Biochemist: This site on an AraC effector-binding domain-containing protein mixes nonpolar side chains with charges of both signs, across helices and loops. How does a minibinder cover the greasy parts while satisfying polar groups that lose their water?

The target is: MNMNYETVNLCEMTVAGLLVRTTNENGRAMSDIGRVWEEFLKNDGYPAIKNKVNSKSIGLYTDYEGDFTKPYNFLACCEISEAGELPGKMVTKTIPAGTYAKFTVKGHVQRAVGEFWTNLWSMQLDRKYSCDFEEYQNNSGDMDHQEIHIYIALNE

The 91-residue starting binder is: MTLLEKLKELLDVAASDKATDEDVLAVAKKHGFDLDKEIEALKEIAAELKALENEAEEQGMKDLEDKFFELKSEVKFMIAKFQKVAKAARQ

Folding the sequences together gives this model.
């Protein structure tokens, strides 16, 4: 997998979605994240959010206890224009403005994203561990040929 | 202690989300493991799991393909964790 990236500066984003706390140990993240995505995509989840900014969905990694070896929160979410009434158990989070490494990942959505993370953990990237997120472009119906932009927060 | 008992202790402490880098390093030193050699051995295992994943995909064996992918991901997580511990030990 190509691990090239461009450094970008992002403005602050507000997102809304469903949260789970998990860890990368013993395959927990794959199970917990998969479950929260399934709940988020039900009719009373993503489709019910009224103030979406676009058609993209976001996998957000936040509230790290340290680094990739420690627990963190994951949100299946999307960008919203403003806080407001949210379906069910959804919460809002802020993705801070700042400097990010942007990776473009293409392929089968679950495998390409999983392979990205296992490669990233072995890189010497100067990660901030504030917020990291996957932005699903949702411009194809073919699960084998998805485009995902992955943003990794960098120290200043 | 046997080699397998020593390895089990190392892998158990490395798989704990409660263990510090110092905890993992202490077990490695106690038993005389060279983390760089263990990392290289794990990389060979990850490469073999990738080859098996590709073979399962080619034969349309989806459940087996998923299982090899999951095992490979667990091995690659351990590689990254040992790399982190080894880097910290050099400081």
């Amino acid at each position: 997998m190509n691990m090239n990236y461009e450094t970008v500066n992002l403005c602050e984003m507000t997102v809304a979605g469903l949260l789970v706390r998990t860890t990368n140990e013993n395959g927990r993240a794959m199970s917990d994240i998969g479950r929260v995505w399934e709940e988020f995509l039900k009719n009373d989840g993503y489709p019910a959010i009224k103030n979406k900014v676009n058609s993209k969905s976001i996998g957000l990694y936040t509230d790290y206890e340290g680094d990739f070896t420690k627990p963190y929160n994951f949100l299946a979410c999307c960008e919203i224009s403003e806080a407001g009434e949210l379906p069910g158990k959804m919460v809002t989070k802020t993705i801070p403005a700042g400097t990010y490494a942007k990776f473009t990942v293409k392929g089968h959505v679950q495998r390409a994203v999983g392979e990205f993370w296992t490669n990233l953990w072995s890189m010497q990237l100067d990660r901030k561990y504030s917020c990291d997120f996957e932005e699903y472009q949702n411009n194809s119906g073919d699960m084998d040929h998805q485009e995902i932009h992955i943003y990794i927060a960098l120290n200043e | 202690m046997t080699l397998l008992e020593k390895l089990k202790e190392l892998l158990d402490v490395a798989a704990s989300d409660k263990a510090t880098d110092e905890d993992v390093l202490a077990v490695a030193k106690k038993h005389g493991f060279d983390l760089d050699k263990e990392i290289e051995a794990l990389k060979e295992i990850a490469a073999e799991l990738k080859a098996l994943e590709n073979e399962a995909e080619e034969q349309g064996m989806k459940d087996l393909e998923d299982k090899f992918f999951e095992l490979k991901s667990e091995v690659k997580f351990m590689i990254a964790k040992f790399q982190k511990v080894a880097k910290a030990a050099r400081q």

Structural biologist: It lays its fourth helix along the site, with a loop alongside. The structures and binding effects here may be plausible, but all are predictions, not measurements.

Biochemist: What does mutating the binder's lysine 18 to aspartate do?

Structural biologist: Lys18, in that loop, only grazes target Lys70. The variant comes out far behind the start in the prediction, with no reliable bound arrangement. So faint a contact doesn't explain this, though another acid beside binder Asp17 may disturb the loop.

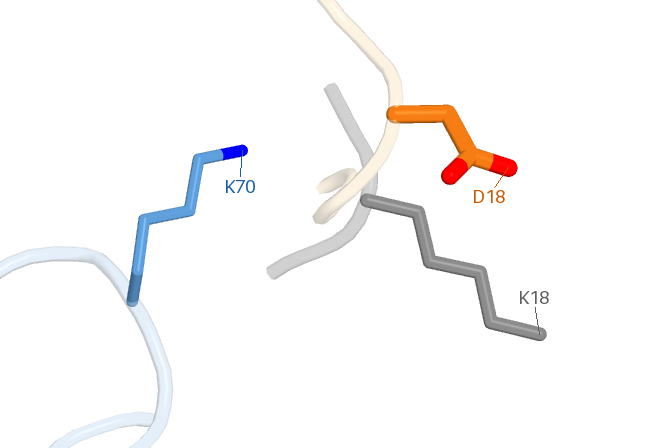
Lysine 18 to aspartate near target Lys70, with the old side chain gray, the new one orange and the target blue. Here and below, any dashes link polar atoms that lie close in one sampled model; only those that persist from model to model count as bonds in the text.

Biochemist: And glutamate 65 to glutamine with lysine 84 to glutamine?

Structural biologist: These fourth-helix residues form salt bridges with target Arg111 and Asp67, respectively. The pair is predicted to impair binding. Gln65 hardly reaches Arg111, while Gln84 hydrogen-bonds to Asp67. Lost charge pairing probably matters, but neither mutation is isolated.

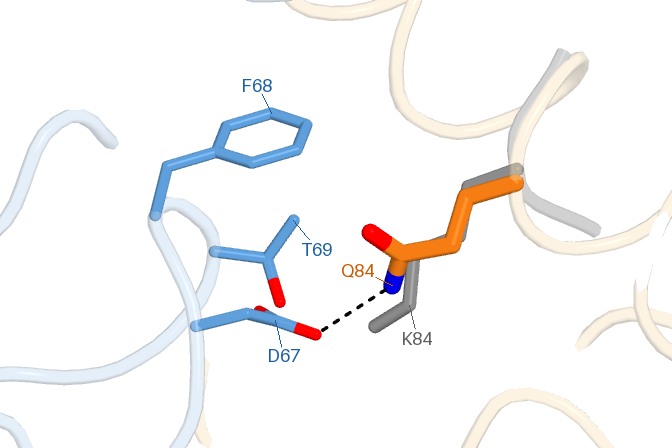
Lysine 84 to glutamine, with target Asp67, Phe68 and Thr69.

Biochemist: What about phenylalanine 69 to lysine plus phenylalanine 77 to histidine?

Structural biologist: On the same helix, Phe69 rests against target Met30, Arg111 and Gly114, and Phe77 against Asn24, Glu25, Phe68, Thr69 and Trp121. This variant falls far behind in the prediction. No convincing complex forms, plausibly because polar replacements suit these partly nonpolar patches poorly.

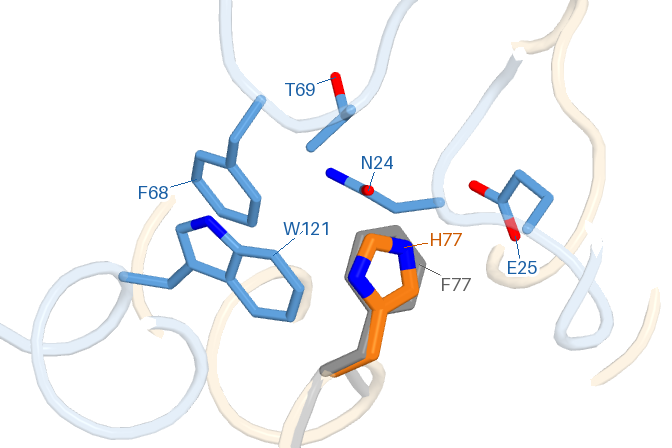
Phenylalanine 77 to histidine, overlaid on the earlier pose near target Phe68 and Trp121.

Biochemist: Aspartate 17 to lysine, together with aspartate 66 to glutamine?

Structural biologist: Asp17 makes a backbone hydrogen bond with target Lys70, and helical Asp66 pairs with target Arg111. The mutations are predicted to impair binding severely, leaving the binder's placement uncertain. Both remove negative charge near basic target residues, which may contribute.

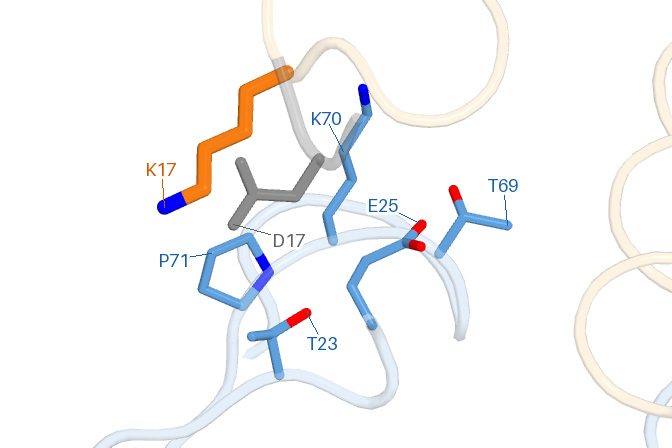
Aspartate 17 to lysine, overlaid on the earlier pose near target Glu25 and Lys70.

Biochemist: How do lysine 76 to tyrosine and glutamine 83 to tyrosine fare?

Structural biologist: Both face a target helix, where Lys76 hydrogen-bonds to Thr118 and Asn119, and Gln83 to Ser122. The prediction puts this variant far behind, without a dependable docking. The rigid rings may fit badly where flexible polar chains reach their partners.

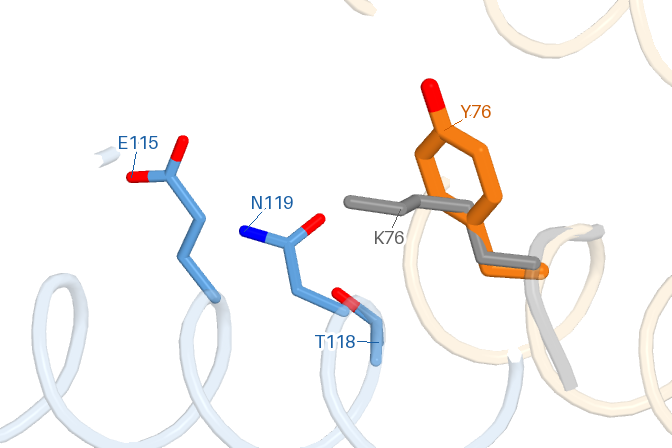
Lysine 76 to tyrosine, with target Glu115, Thr118 and Asn119.

Biochemist: What about aspartate 17 to serine?

Structural biologist: Asp17 offers just that backbone bond to target Lys70. Serine comes out ahead in the prediction, giving a new running best. It keeps the bond, nestles against target Thr23 and Glu25, and hydrogen-bonds to Glu25, although binder Lys81 loses its salt bridge there. A small neutral hydroxyl probably approaches that glutamate more easily than another acid can.

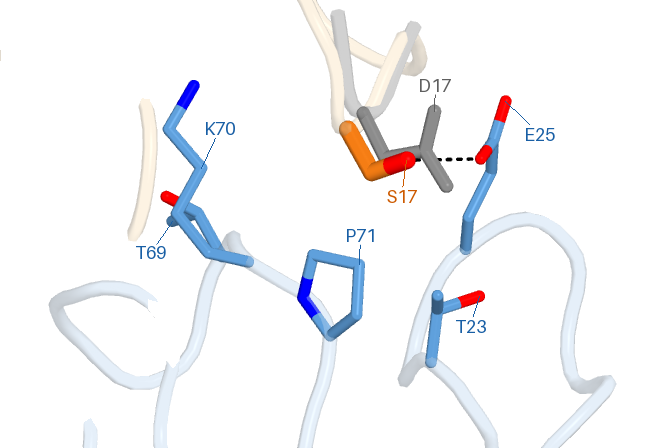
Aspartate 17 to serine, with target Thr23, Glu25 and Lys70.

Biochemist: With Ser17 carried forward, what does alanine 19 to arginine do?

Structural biologist: Ala19, also in the loop, has a backbone hydrogen bond with target Lys70. Predicted binding is essentially unchanged, so alanine stays. Arg19 makes the same bond, which presumably depends little on the side chain.

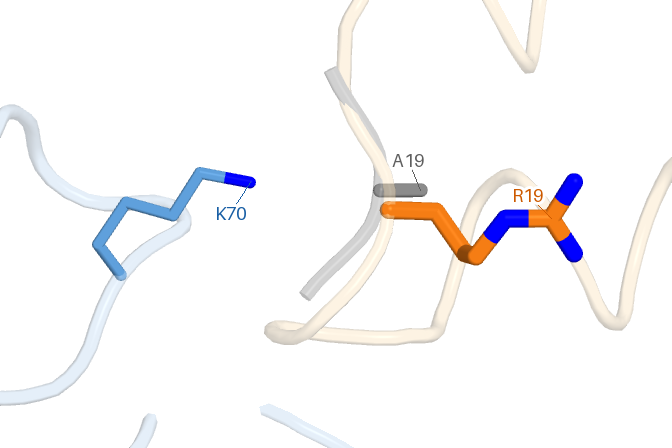
Alanine 19 to arginine, beside target Lys70.

Biochemist: And serine 17 to lysine with glutamine 83 to tyrosine?

Structural biologist: Ser17 engages target Thr23, Glu25 and Lys70, while Gln83 bonds to Ser122. The variant comes out behind the running best in the prediction. Lys17 keeps only the backbone bond to Lys70, and Tyr83 merely brushes Ser122. The lost hydrogen bonds seem to outweigh the returning bridge from binder Lys81 to Glu25. Still, a complex forms, hinting that neither mutation alone explains the earlier collapses.

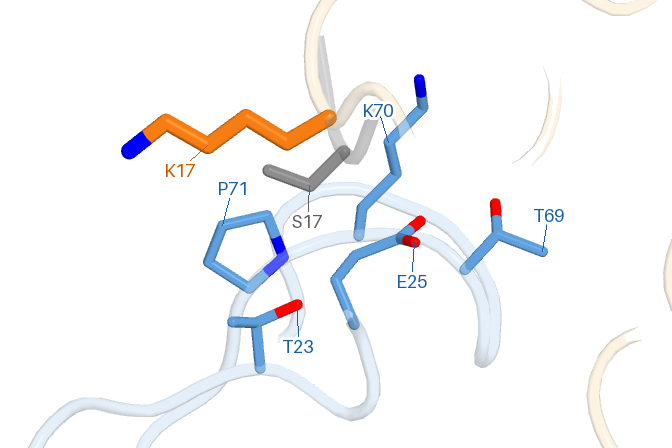
Serine 17 to lysine, with target Thr23, Glu25 and Lys70.

Biochemist: Phenylalanine 77 to valine, plus lysine 84 to arginine?

Structural biologist: Phe77 now lies against target Asn24, Phe68, Thr69 and Trp121, and Lys84 pairs with Asp67. These mutations are predicted to impair binding greatly, and no trustworthy pose emerges. Arginine keeps the charge, so I suspect the missing ring, though this pair cannot establish that.

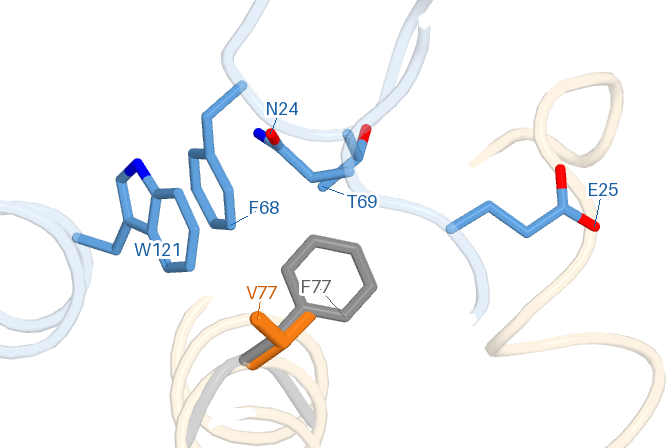
Phenylalanine 77 to valine, overlaid on the earlier pose near target Phe68 and Trp121.

Biochemist: What happens with phenylalanine 69 to serine?

Structural biologist: Phe69 covers target Met30, Arg111 and Gly114. Serine lands far behind in the prediction, with no settled placement, and here one mutation is responsible. Glycine leaves room for a ring to lie against the target helix, and serine is probably too small and polar to substitute.

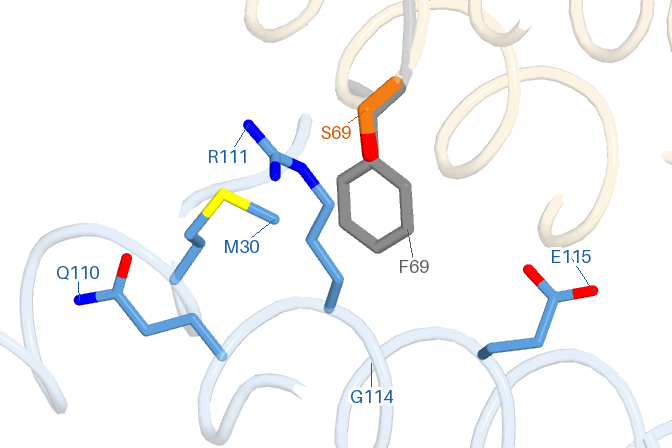
Phenylalanine 69 to serine, overlaid on the earlier pose near target Met30, Arg111 and Gly114.

Biochemist: And lysine 76 to glycine?

Structural biologist: Lys76 leans on target Thr118 and hydrogen-bonds to it and Asn119. Glycine is predicted to impair binding. It scarcely meets Thr118, so the cost likely reflects lost side-chain contacts, perhaps with a less stable helix.

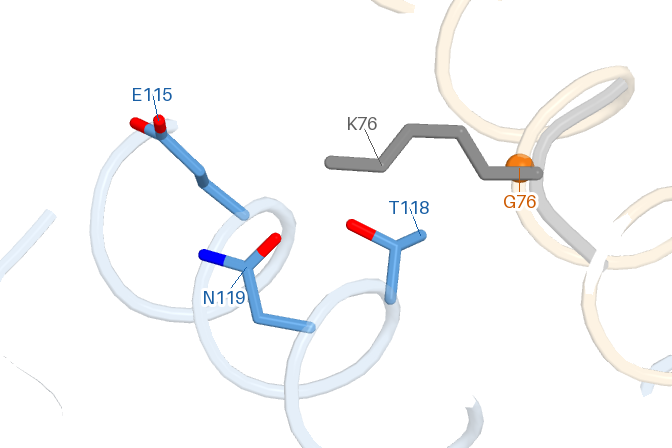
Lysine 76 to glycine, with target Glu115, Thr118 and Asn119.

Biochemist: How about phenylalanine 77 to tryptophan?

Structural biologist: Phe77 sits among target Asn24, Phe68, Thr69 and Trp121. In the prediction, tryptophan comes out behind. It touches the same residues, so the contacts give no explanation, though the larger ring may fit less comfortably.

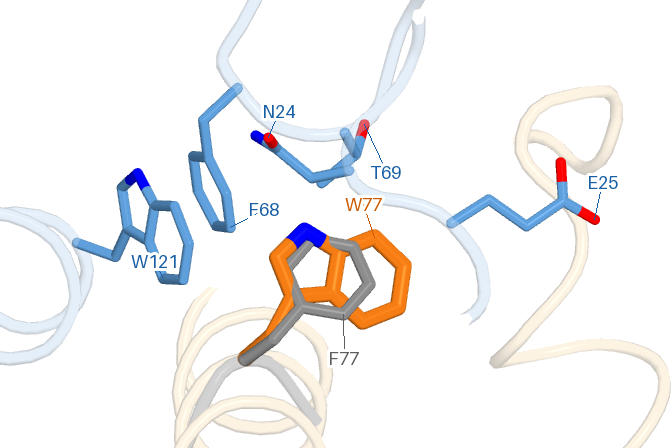
Phenylalanine 77 to tryptophan, with target Asn24, Phe68, Thr69 and Trp121.

Biochemist: Serine 73 to histidine, with lysine 81 to arginine?

Structural biologist: On the fourth helix, Ser73 just skims target Thr118, and Lys81 rests on Thr69. Together the mutations are predicted to improve binding, and both enter the running best. His73 fits against target Met30, Gly114, Thr118 and Trp121, while Arg81 stays on Thr69. Filling space between the binder's Phe69 and Phe77 is a plausible reason, but the two effects aren't separated.

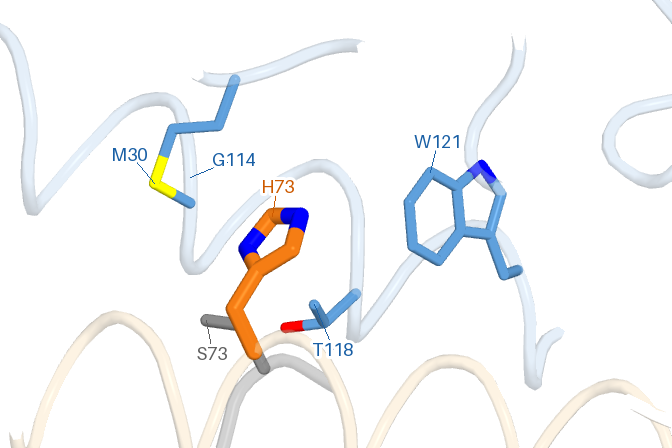
Serine 73 to histidine, with target Met30, Gly114, Thr118 and Trp121.

Biochemist: What about methionine 78 to arginine and lysine 87 to arginine?

Structural biologist: Along that helix, Met78 has no consistent partner, while Lys87 touches and hydrogen-bonds to target Gln124. This variant comes out ahead in the prediction and becomes the running best. Arg78 hydrogen-bonds to Asn26 in a target loop, and Arg87 lies against Gln124 without the bond. The added polar contact may help, though either mutation could be responsible.

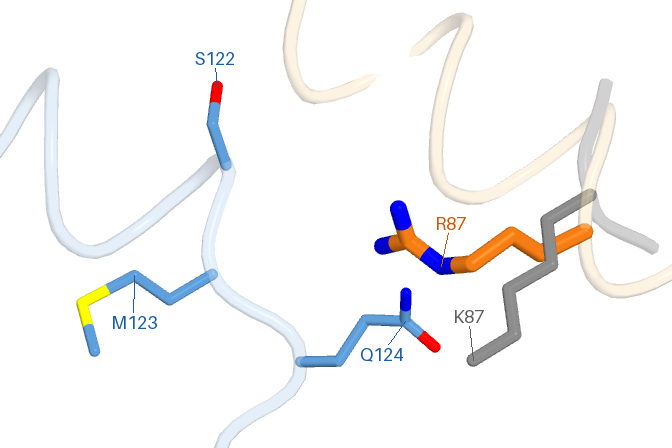
Lysine 87 to arginine, with target Ser122, Met123 and Gln124.

Biochemist: And lysine 50 to tyrosine with histidine 73 to valine?

Structural biologist: Lys50, on the third helix, grazes target Glu115, and His73 contacts Met30, Gly114, Thr118 and Trp121. The prediction is about level, so neither mutation is kept. Tyr50 finds no lasting partner, while Val73 retains all of histidine's except Gly114. That suggests position 73 needs some bulk more than it needs an imidazole.

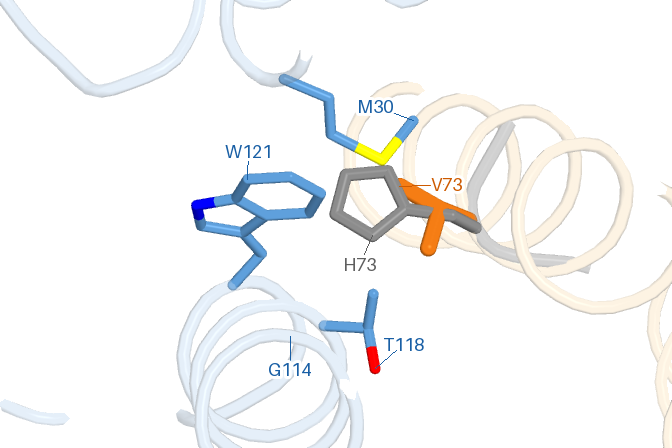
Histidine 73 to valine, with target Met30, Gly114, Thr118 and Trp121.

Biochemist: What does lysine 18 to tyrosine do?

Structural biologist: Lys18 still only brushes target Lys70. Predicted binding hardly moves, and lysine stays. Tyr18 makes equally faint contact. The positive charge thus seems dispensable, pointing to aspartate itself as the earlier problem, albeit in a loop that then contains Asp17.

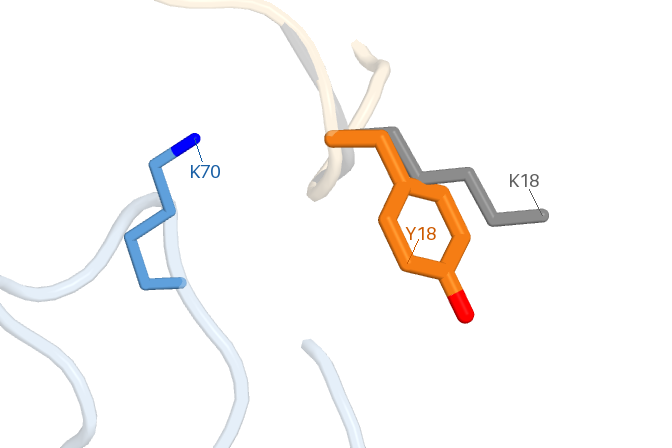
Lysine 18 to tyrosine, beside target Lys70.

Biochemist: Which design is best overall?

Structural biologist: The one combining aspartate 17 to serine, serine 73 to histidine, methionine 78 to arginine, lysine 81 to arginine and lysine 87 to arginine. It comes out far ahead of the start in the prediction, with a confidently modelled interface.

Its sequence is: MTLLEKLKELLDVAASSKATDEDVLAVAKKHGFDLDKEIEALKEIAAELKALENEAEEQGMKDLEDKFFELKHEVKFRIARFQKVARAARQ

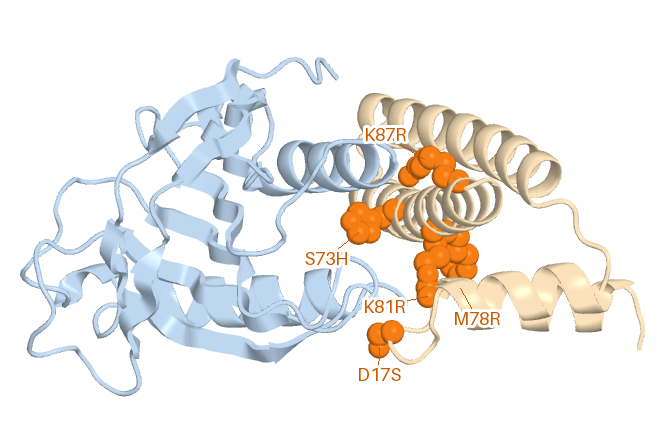
The whole final complex, with the target pale blue, the binder pale orange and side chains that differ from the start as orange spheres.

Biochemist: So what does this target want from a binder?

Structural biologist: The predictions favor a helix carrying Phe69 against target Met30 and Gly114, and Phe77 against target Phe68 and Trp121, with histidine or valine between them at 73. Around that core, they favor matched polar partners: binder Glu65 with target Arg111, Lys84 with Asp67, Lys76 with Thr118 and Asn119, and Gln83 with Ser122. In the binder's loop, small neutral Ser17 suits target Glu25. Arginines fit at 78, 81 and 87, though the evidence there, as at 65, 73, 83 and 84, comes from paired mutations.

They argue against shrinking Phe69, replacing Phe77 even with a larger ring, stripping away the Lys76 side chain, neutralizing the salt bridges at 65 and 84 together, or placing aspartate at 17 or 18.